Researcher: The target is a DUF2267 domain-containing protein from Sporichthya, possibly just one domain of it: MDQDEFIEQVRIRARLSSRSEVERAIAAALETLGEAMANSAAVSLASKLPGEIGDHLRRTAADPEVPRIPIEQFFARVAEREGVPRHAAITHSTAVLKVAGEARRSAPTYVSAESGLSFANLFSGFFGAAARSA

The starting design is a 76-residue minibinder: SKSIEDEIKHLKYAIKKLKKDVKKKDNKALKKALKLLKKALKEVKKDYEAGIESAVKALIILEDLVIEAEEEEEAA

The predicted pose of the binder on its target:
Amino acid sequence: MDQDEFIEQVRIRARLSSRSEVERAIAAALETLGEAMANSAAVSLASKLPGEIGDHLRRTAADPEVPRIPIEQFFARVAEREGVPRHAAITHSTAVLKVAGEARRSAPTYVSAESGLSFANLFSGFFGAAARSA
Amino acid sequence: SKSIEDEIKHLKYAIKKLKKDVKKKDNKALKKALKLLKKALKEVKKDYEAGIESAVKALIILEDLVIEAEEEEEAA
Repeated sequence: MDQDEFIEQVRIRARLSSRSEVERAIAAALETLGEAMANSAAVSLASKLPGEIGDHLRRTAADPEVPRIPIEQFFARVAEREGVPRHAAITHSTAVLKVAGEARRSAPTYVSAESGLSFANLFSGFFGAAARSA
Repeated sequence: SKSIEDEIKHLKYAIKKLKKDVKKKDNKALKKALKLLKKALKEVKKDYEAGIESAVKALIILEDLVIEAEEEEEAA
């Protein structure tokens, strides 16, 4: 998936109409994700995203002076960054994270001996169900 | 149907399986993710948006653990 396809997929799932709205949604969600994840994990994820999309994640994750936020603050922080109500931040972040999960190039697997499941597959499966349900 | 509830139940099952195989540090994160998924199941029936919020928070925790585990394997 290249950068333009990433943006288009987010536009569809977030039900946004303008490219500038989509780019703001992507930036807010990924910058906030860079604050919520461990620094090294977020930098690793950024390397798996197409084109300049990973730069949003790196902007907060690669700066050691940026403190981690508790996960409870995630959507409030996205809403603040994007300048939207909380409900829109949830919708937009869900779309961005689903597309990011689909765009990952490697199939990272931390597999339990019993199931062969990975968190990446669970992540993509869950967001797929959420997009279809409503 | 293939509902959000079914997906959350599948994630809870996967978490319970993984707790046996993870370090104590990672077990705390899995317990938090499991608590969030249990909360999401209660919320999604009455307040869909709140349920989705709790579930997404759990998924972010889980993704962080997957990537950390991958980096530990690569460093080994």

How does it sit?

Modeller: All structures and binding effects here are computed, not measured. The binder's third helix lays V56, L59, I60 and I67 along a hydrophobic surface that includes the target's L33, L45, F75, F123 and F127. Its first helix covers the target's F119, L122 and F126. Binder E53, E63 and E70 form salt bridges with target R86, R104 and K48.

Researcher: Take K57Y/D64N. Binder K57 lies against target I71, E72 and F75, near the positive R86. Binder D64 touches target M37 and hydrogen-bonds to the A38 backbone. Is this variant a worse binder than the start?

Modeller: No, it is predicted to bind far better, and becomes the incumbent. Y57 keeps the lysine's packing partners and adds a hydrogen bond to the target's E72 backbone, while N64 keeps the bond to A38. Gaining an aromatic ring and removing a positive charge near R86 plausibly help, though this pair alone cannot separate the swaps.

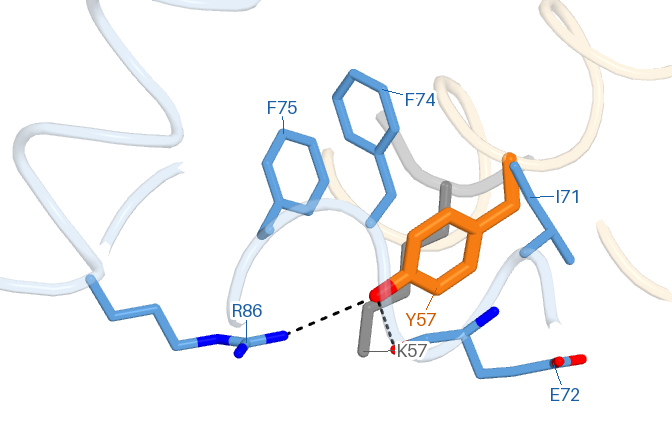
K57Y, with the old side chain in gray, the new one in orange, and target I71, E72, F75 and R86 in blue. Dashes in these pictures mark polar contacts in a single prediction; some don't hold up in repeat predictions, and the text doesn't count them.

Researcher: Binder Y48 touches target A130 and hydrogen-bonds to the F126 backbone. Binder E70 pairs with target K48 and R104. True or false: Y48F/E70R would favor binding.

Modeller: False; the prediction is much weaker binding. F48 has no lasting contact, and R70 only grazes target S106 and A107. Losing the hydroxyl and putting a positive charge beside positive partners could both hurt.

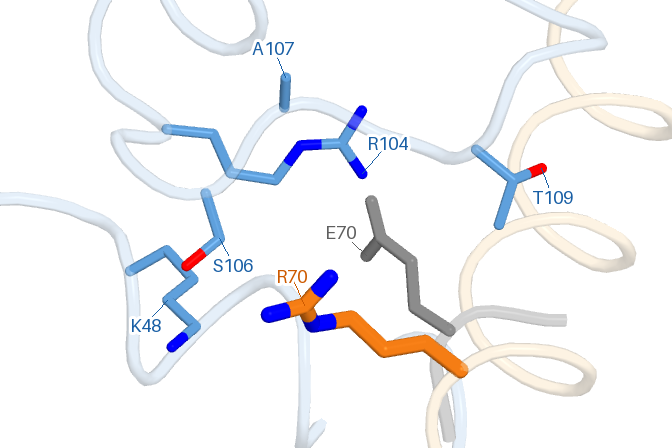
E70R beside target K48, R104, S106 and A107.

Researcher: Binder Y57 rests on target I71, E72 and F75 and bonds to the E72 backbone. Is the reversal, Y57K, worth pursuing?

Modeller: No, it is computed to bind far worse. The lysine loses F75 and the hydrogen bond, the pose shifts, and binder E7 leaves target G125 and F126. Since N64 is still present, this isolates the tyrosine as a major contributor.

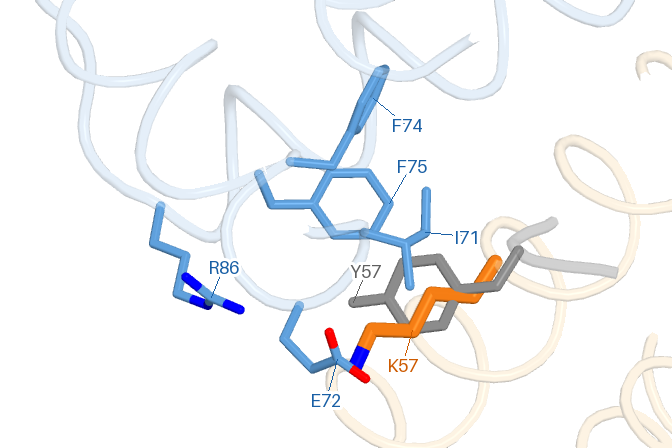
Y57K beside target I71, E72, F75 and R86.

Researcher: Binder E63 forms a salt bridge with target R104 and touches F119. Would E63V make binding worse or better?

Modeller: Worse, in the model. V63 meets target F126 in a shifted pose, and binder E7 loses its hold on G125 and F126. A hydrophobic contact apparently cannot replace the charge pair.

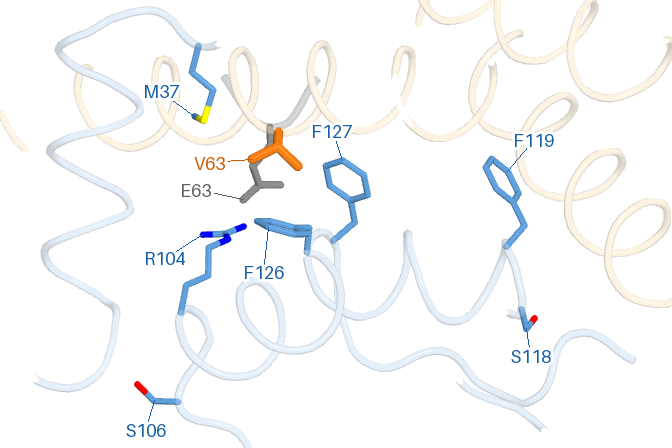
E63V with target R104, F119 and F126.

Researcher: Binder E49 lies against target H87 and I90, and binder I52 against I90 and F126. Does E49D/I52F improve binding?

Modeller: No, it is predicted to be far worse, with no reliable placement on the target. The shorter acid might fall short, or the ring might crowd its neighbors, but there are no trustworthy contacts to check.

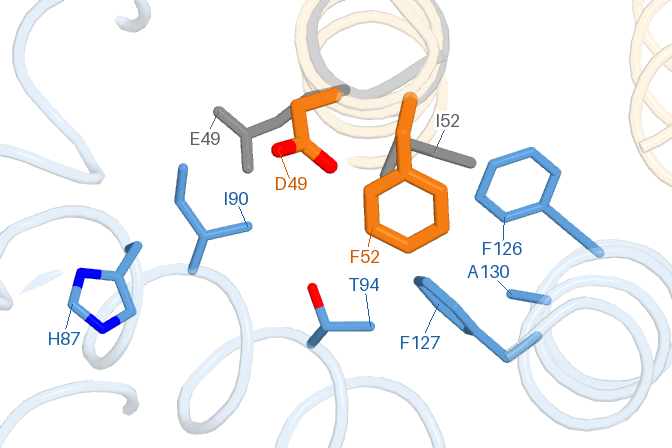
E49D/I52F with target H87, I90 and F126.

Researcher: Binder A14 touches target L117. Is A14S a worse binder than the incumbent?

Modeller: No, predicted binding is about the same. S14 just brushes target F119, and a few contacts elsewhere lapse. Either small side chain seems acceptable, and the incumbent keeps alanine.

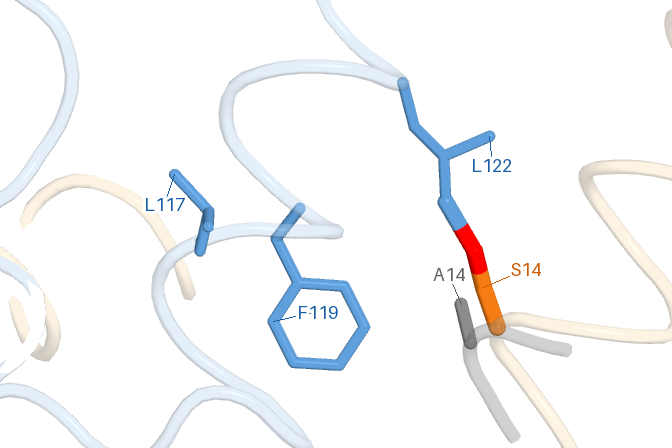
A14S near target L117, F119 and L122.

Researcher: Binder V56 sits against target F75 and F123, and binder E71 hydrogen-bonds to target S44. True or false: V56F/E71Y would favor binding.

Modeller: False; modelled binding falls sharply. F56 reaches further, adding target F74, T94, L97 and F127, while Y71 rests on S44 without the hydrogen bond. Binder I60 loses target L33. The larger rings may disturb the helix's seating, though either swap could be responsible.

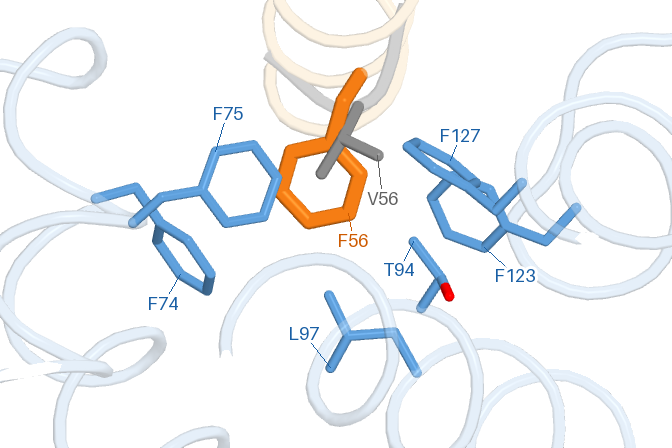
V56F among target F74, F75, T94, L97, F123 and F127.

Researcher: Binder D21 sits near target E114, a like charge. Is D21I worth pursuing?

Modeller: No, it is expected to bind far worse. I21 packs against target S115 and L117, but binder A14 loses L117 and binder E7 loses its backbone bond to F126. The new packing may pull the first helix out of position, outweighing any relief from repulsion.

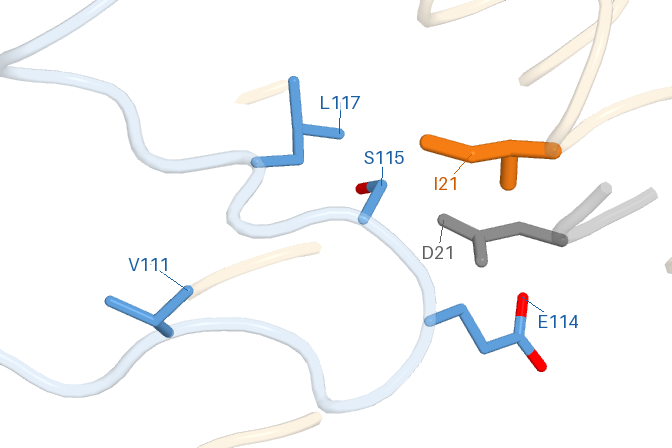
D21I beside target E114, S115 and L117.

Researcher: Binder E7 lies on target G125 and F126, bonding to the F126 backbone. Binder Y57 contacts target I71, E72 and F75. Would E7A/Y57D be worse or better?

Modeller: Far worse by prediction, and no dependable pose emerges. Losing the ring and placing an acid beside target E72 is a plausible cause, given the lysine result, but E7A may contribute too.

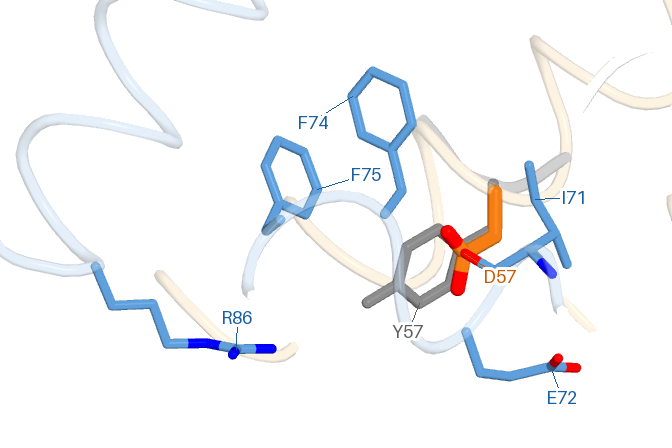
Y57D with target I71, E72, F75 and R86.

Researcher: Binder D21 is near target E114, and binder K32 forms a salt bridge with target E72. Does D21T/K32I improve binding?

Modeller: No, computed binding is worse. T21 skims target E114 and S115, and I32 finds no stable partner. The lost salt bridge may matter, but binder E7 also loses its bond to F126, as it does with D21I, so neither swap can take the blame alone.

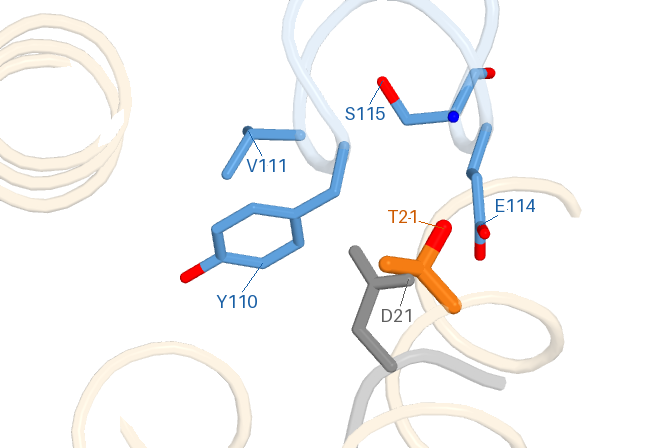
D21T near target E114 and S115.

Researcher: Binder E53 packs against target F75 and I90 and pairs with R86. Is E53W a worse binder than the incumbent?

Modeller: Yes, far worse in the prediction, which cannot settle on a bound arrangement. Tryptophan cannot form the salt bridge and may be too bulky for this spot.

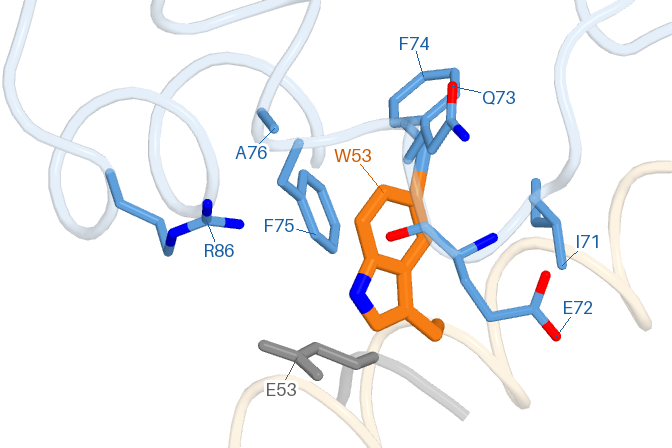
E53W with target F75 and R86.

Researcher: Binder E71 hydrogen-bonds to target S44. True or false: E71Q would favor binding.

Modeller: True; it is predicted to bind better and becomes the incumbent. Q71 rests on S44 and bonds to the target's S40 backbone. An amide can donate a hydrogen bond to a backbone carbonyl, which a carboxylate cannot, and that may explain the gain. Binder L59, I60 and L62 also pick up target L117, F119 and V111, respectively.

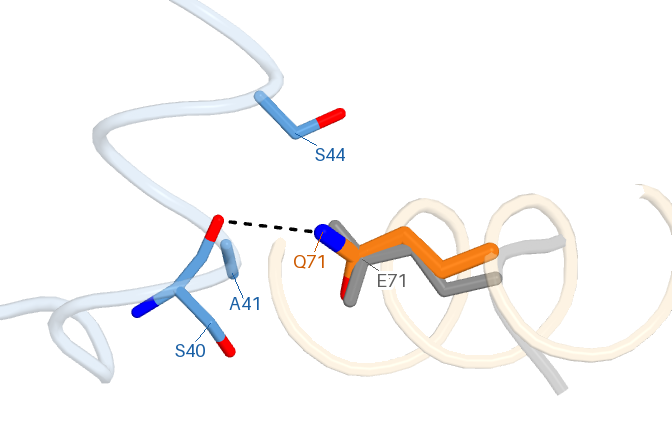
E71Q beside target S40, A41 and S44.

Researcher: Binder L36 has no persistent target contact, while binder L59 packs against target L117, S118, F119, L122 and F123. Is L36Y/L59G worth pursuing?

Modeller: Yes, modelled binding improves, and both swaps join the incumbent. Y36 packs against target E72 and hydrogen-bonds to it. G59 hardly reaches L122 and F123, and the pose shifts, with binder H10 gaining target F126. The tyrosine may outweigh the lost packing, or glycine may let the helix settle differently; the pair leaves that open.

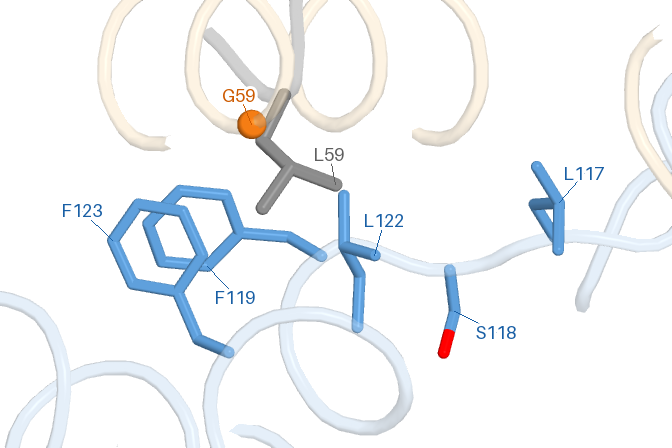
L59G with target L117, S118, F119, L122 and F123.

Researcher: Binder H10 bonds to the target's G125 backbone and touches F126. Binder K17 rests on target G116. Would H10K/K17E be worse or better?

Modeller: Neither; predicted binding hardly moves, so the incumbent stays. K10 only grazes G125, and E17 has no regular contact. These first-helix contacts appear dispensable.

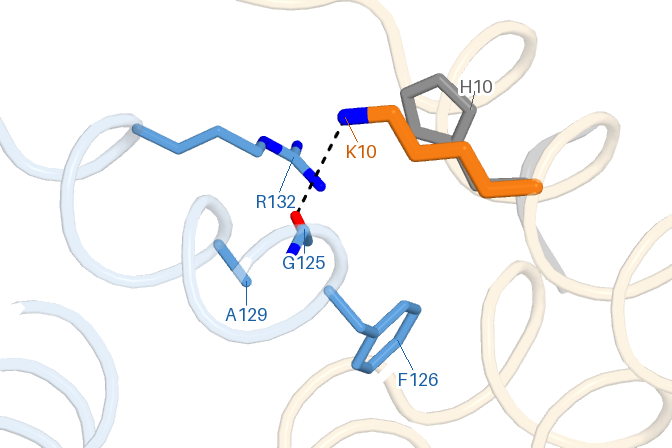
H10K near target G125 and F126.

Researcher: Binder Y57 packs on target I71, E72 and F75 and bonds to the E72 backbone. Binder E73 brushes target Y110 and S112. Does Y57F/E73I improve binding?

Modeller: No, it is predicted to bind far worse, without a credible pose. Phenylalanine keeps the ring but lacks the hydroxyl, hinting that the hydrogen bond matters. With E73I alongside, that remains an inference.

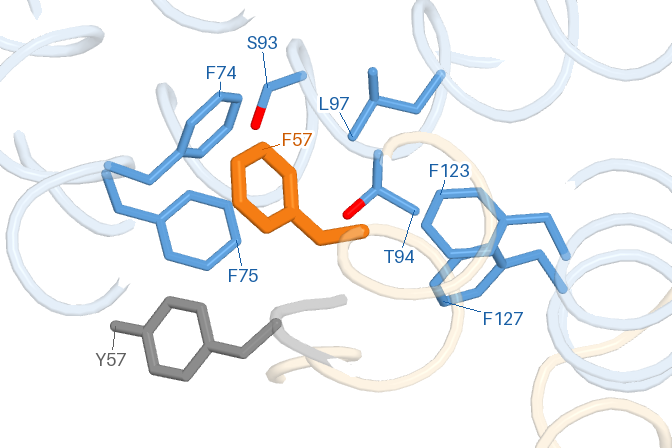
Y57F, overlaid on the earlier design's pose, with target F74, F75, L97 and F123.

Researcher: Binder N64 hydrogen-bonds to the target's A38 backbone. Is N64I a worse binder than the incumbent?

Modeller: Yes, computed binding is much weaker. I64 packs against target L33 and M37 but loses the hydrogen bond, and binder I60 loses L33. That stretch of backbone probably needs a polar partner, which isoleucine cannot supply.

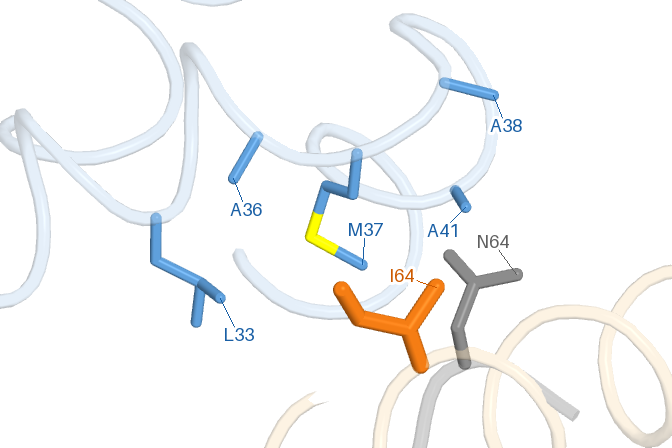
N64I beside target L33, M37 and A38.

Researcher: Binder K25, in a loop, makes only glancing contact with target E114. True or false: K25L would favor binding.

Modeller: False; predicted binding is essentially unaffected, and the swap is not kept. L25 makes no sustained contact, suggesting that the lysine's nearness to E114 contributes little.

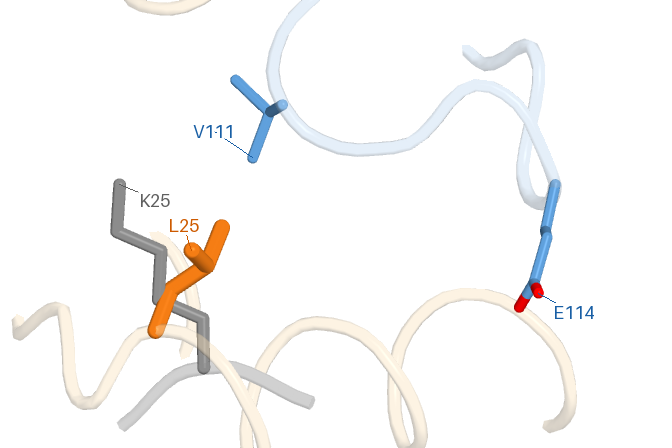
K25L near target V111 and E114.

Researcher: With binder K25 skimming target E114 and binder N64 bonded to the target's A38 backbone, is K25E/N64S worth pursuing?

Modeller: Not for binding, which is modelled as about the same, so the incumbent stands. E25 stays clear of the target. S64 touches target M37 and preserves the bond to A38, supporting the idea that this position needs a small hydrogen-bonding side chain.

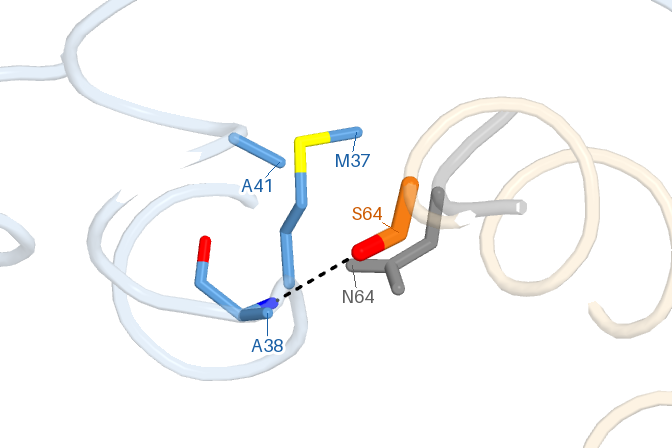
N64S beside target M37, A38 and A41.

Researcher: Which design comes out best overall?

Modeller: The one carrying L36Y/K57Y/L59G/N64 in place of D64, and Q71 in place of E71; that is, L36Y/K57Y/L59G/D64N/E71Q. It is predicted to bind far better than the start, with a confidently modelled interface. Its sequence is: SKSIEDEIKHLKYAIKKLKKDVKKKDNKALKKALKYLKKALKEVKKDYEAGIESAVYAGIILENLVIEAEQEEEAA

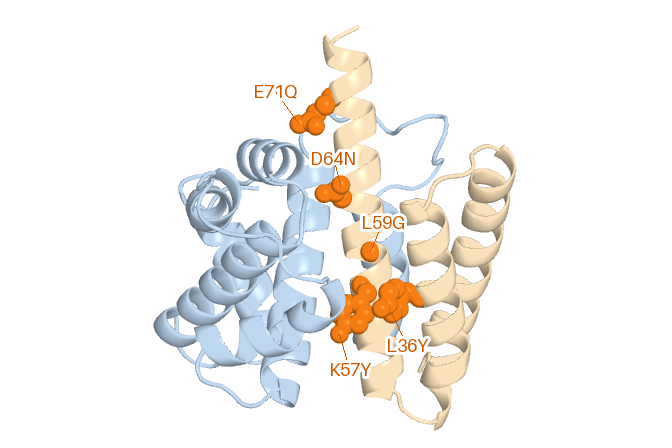
The final complex, with the target in pale blue, the binder in pale orange and the changed side chains as orange spheres.

Researcher: So what does this target want from a binder?

Modeller: The predictions favor a third helix that combines hydrophobic packing with well-placed polar groups. Binder I52, V56, I60 and I67 supply mid-sized aliphatic side chains to the surface formed by target F127, F75, L33 and L45. The clearest single requirement is tyrosine at binder 57, covering target I71 and F75 while bonding to the E72 backbone. Binder 64 suits asparagine or serine facing the target's A38 backbone, and binder 71 suits glutamine facing S40. Tyrosine at 36 with glycine at 59 is favored as a pair.

They also favor keeping acids at binder 53, 63 and 70, opposite target R86 and R104, though the evidence for 70 comes from a paired swap. Binder 10, 14, 17 and 25 tolerate the changes tried. Avoid trading a salt bridge or backbone hydrogen bond for hydrophobic bulk, replacing binder D21 with isoleucine, or assuming that bigger rings at 52 and 56 will help. Here, touching more of the target often comes with weaker predicted binding.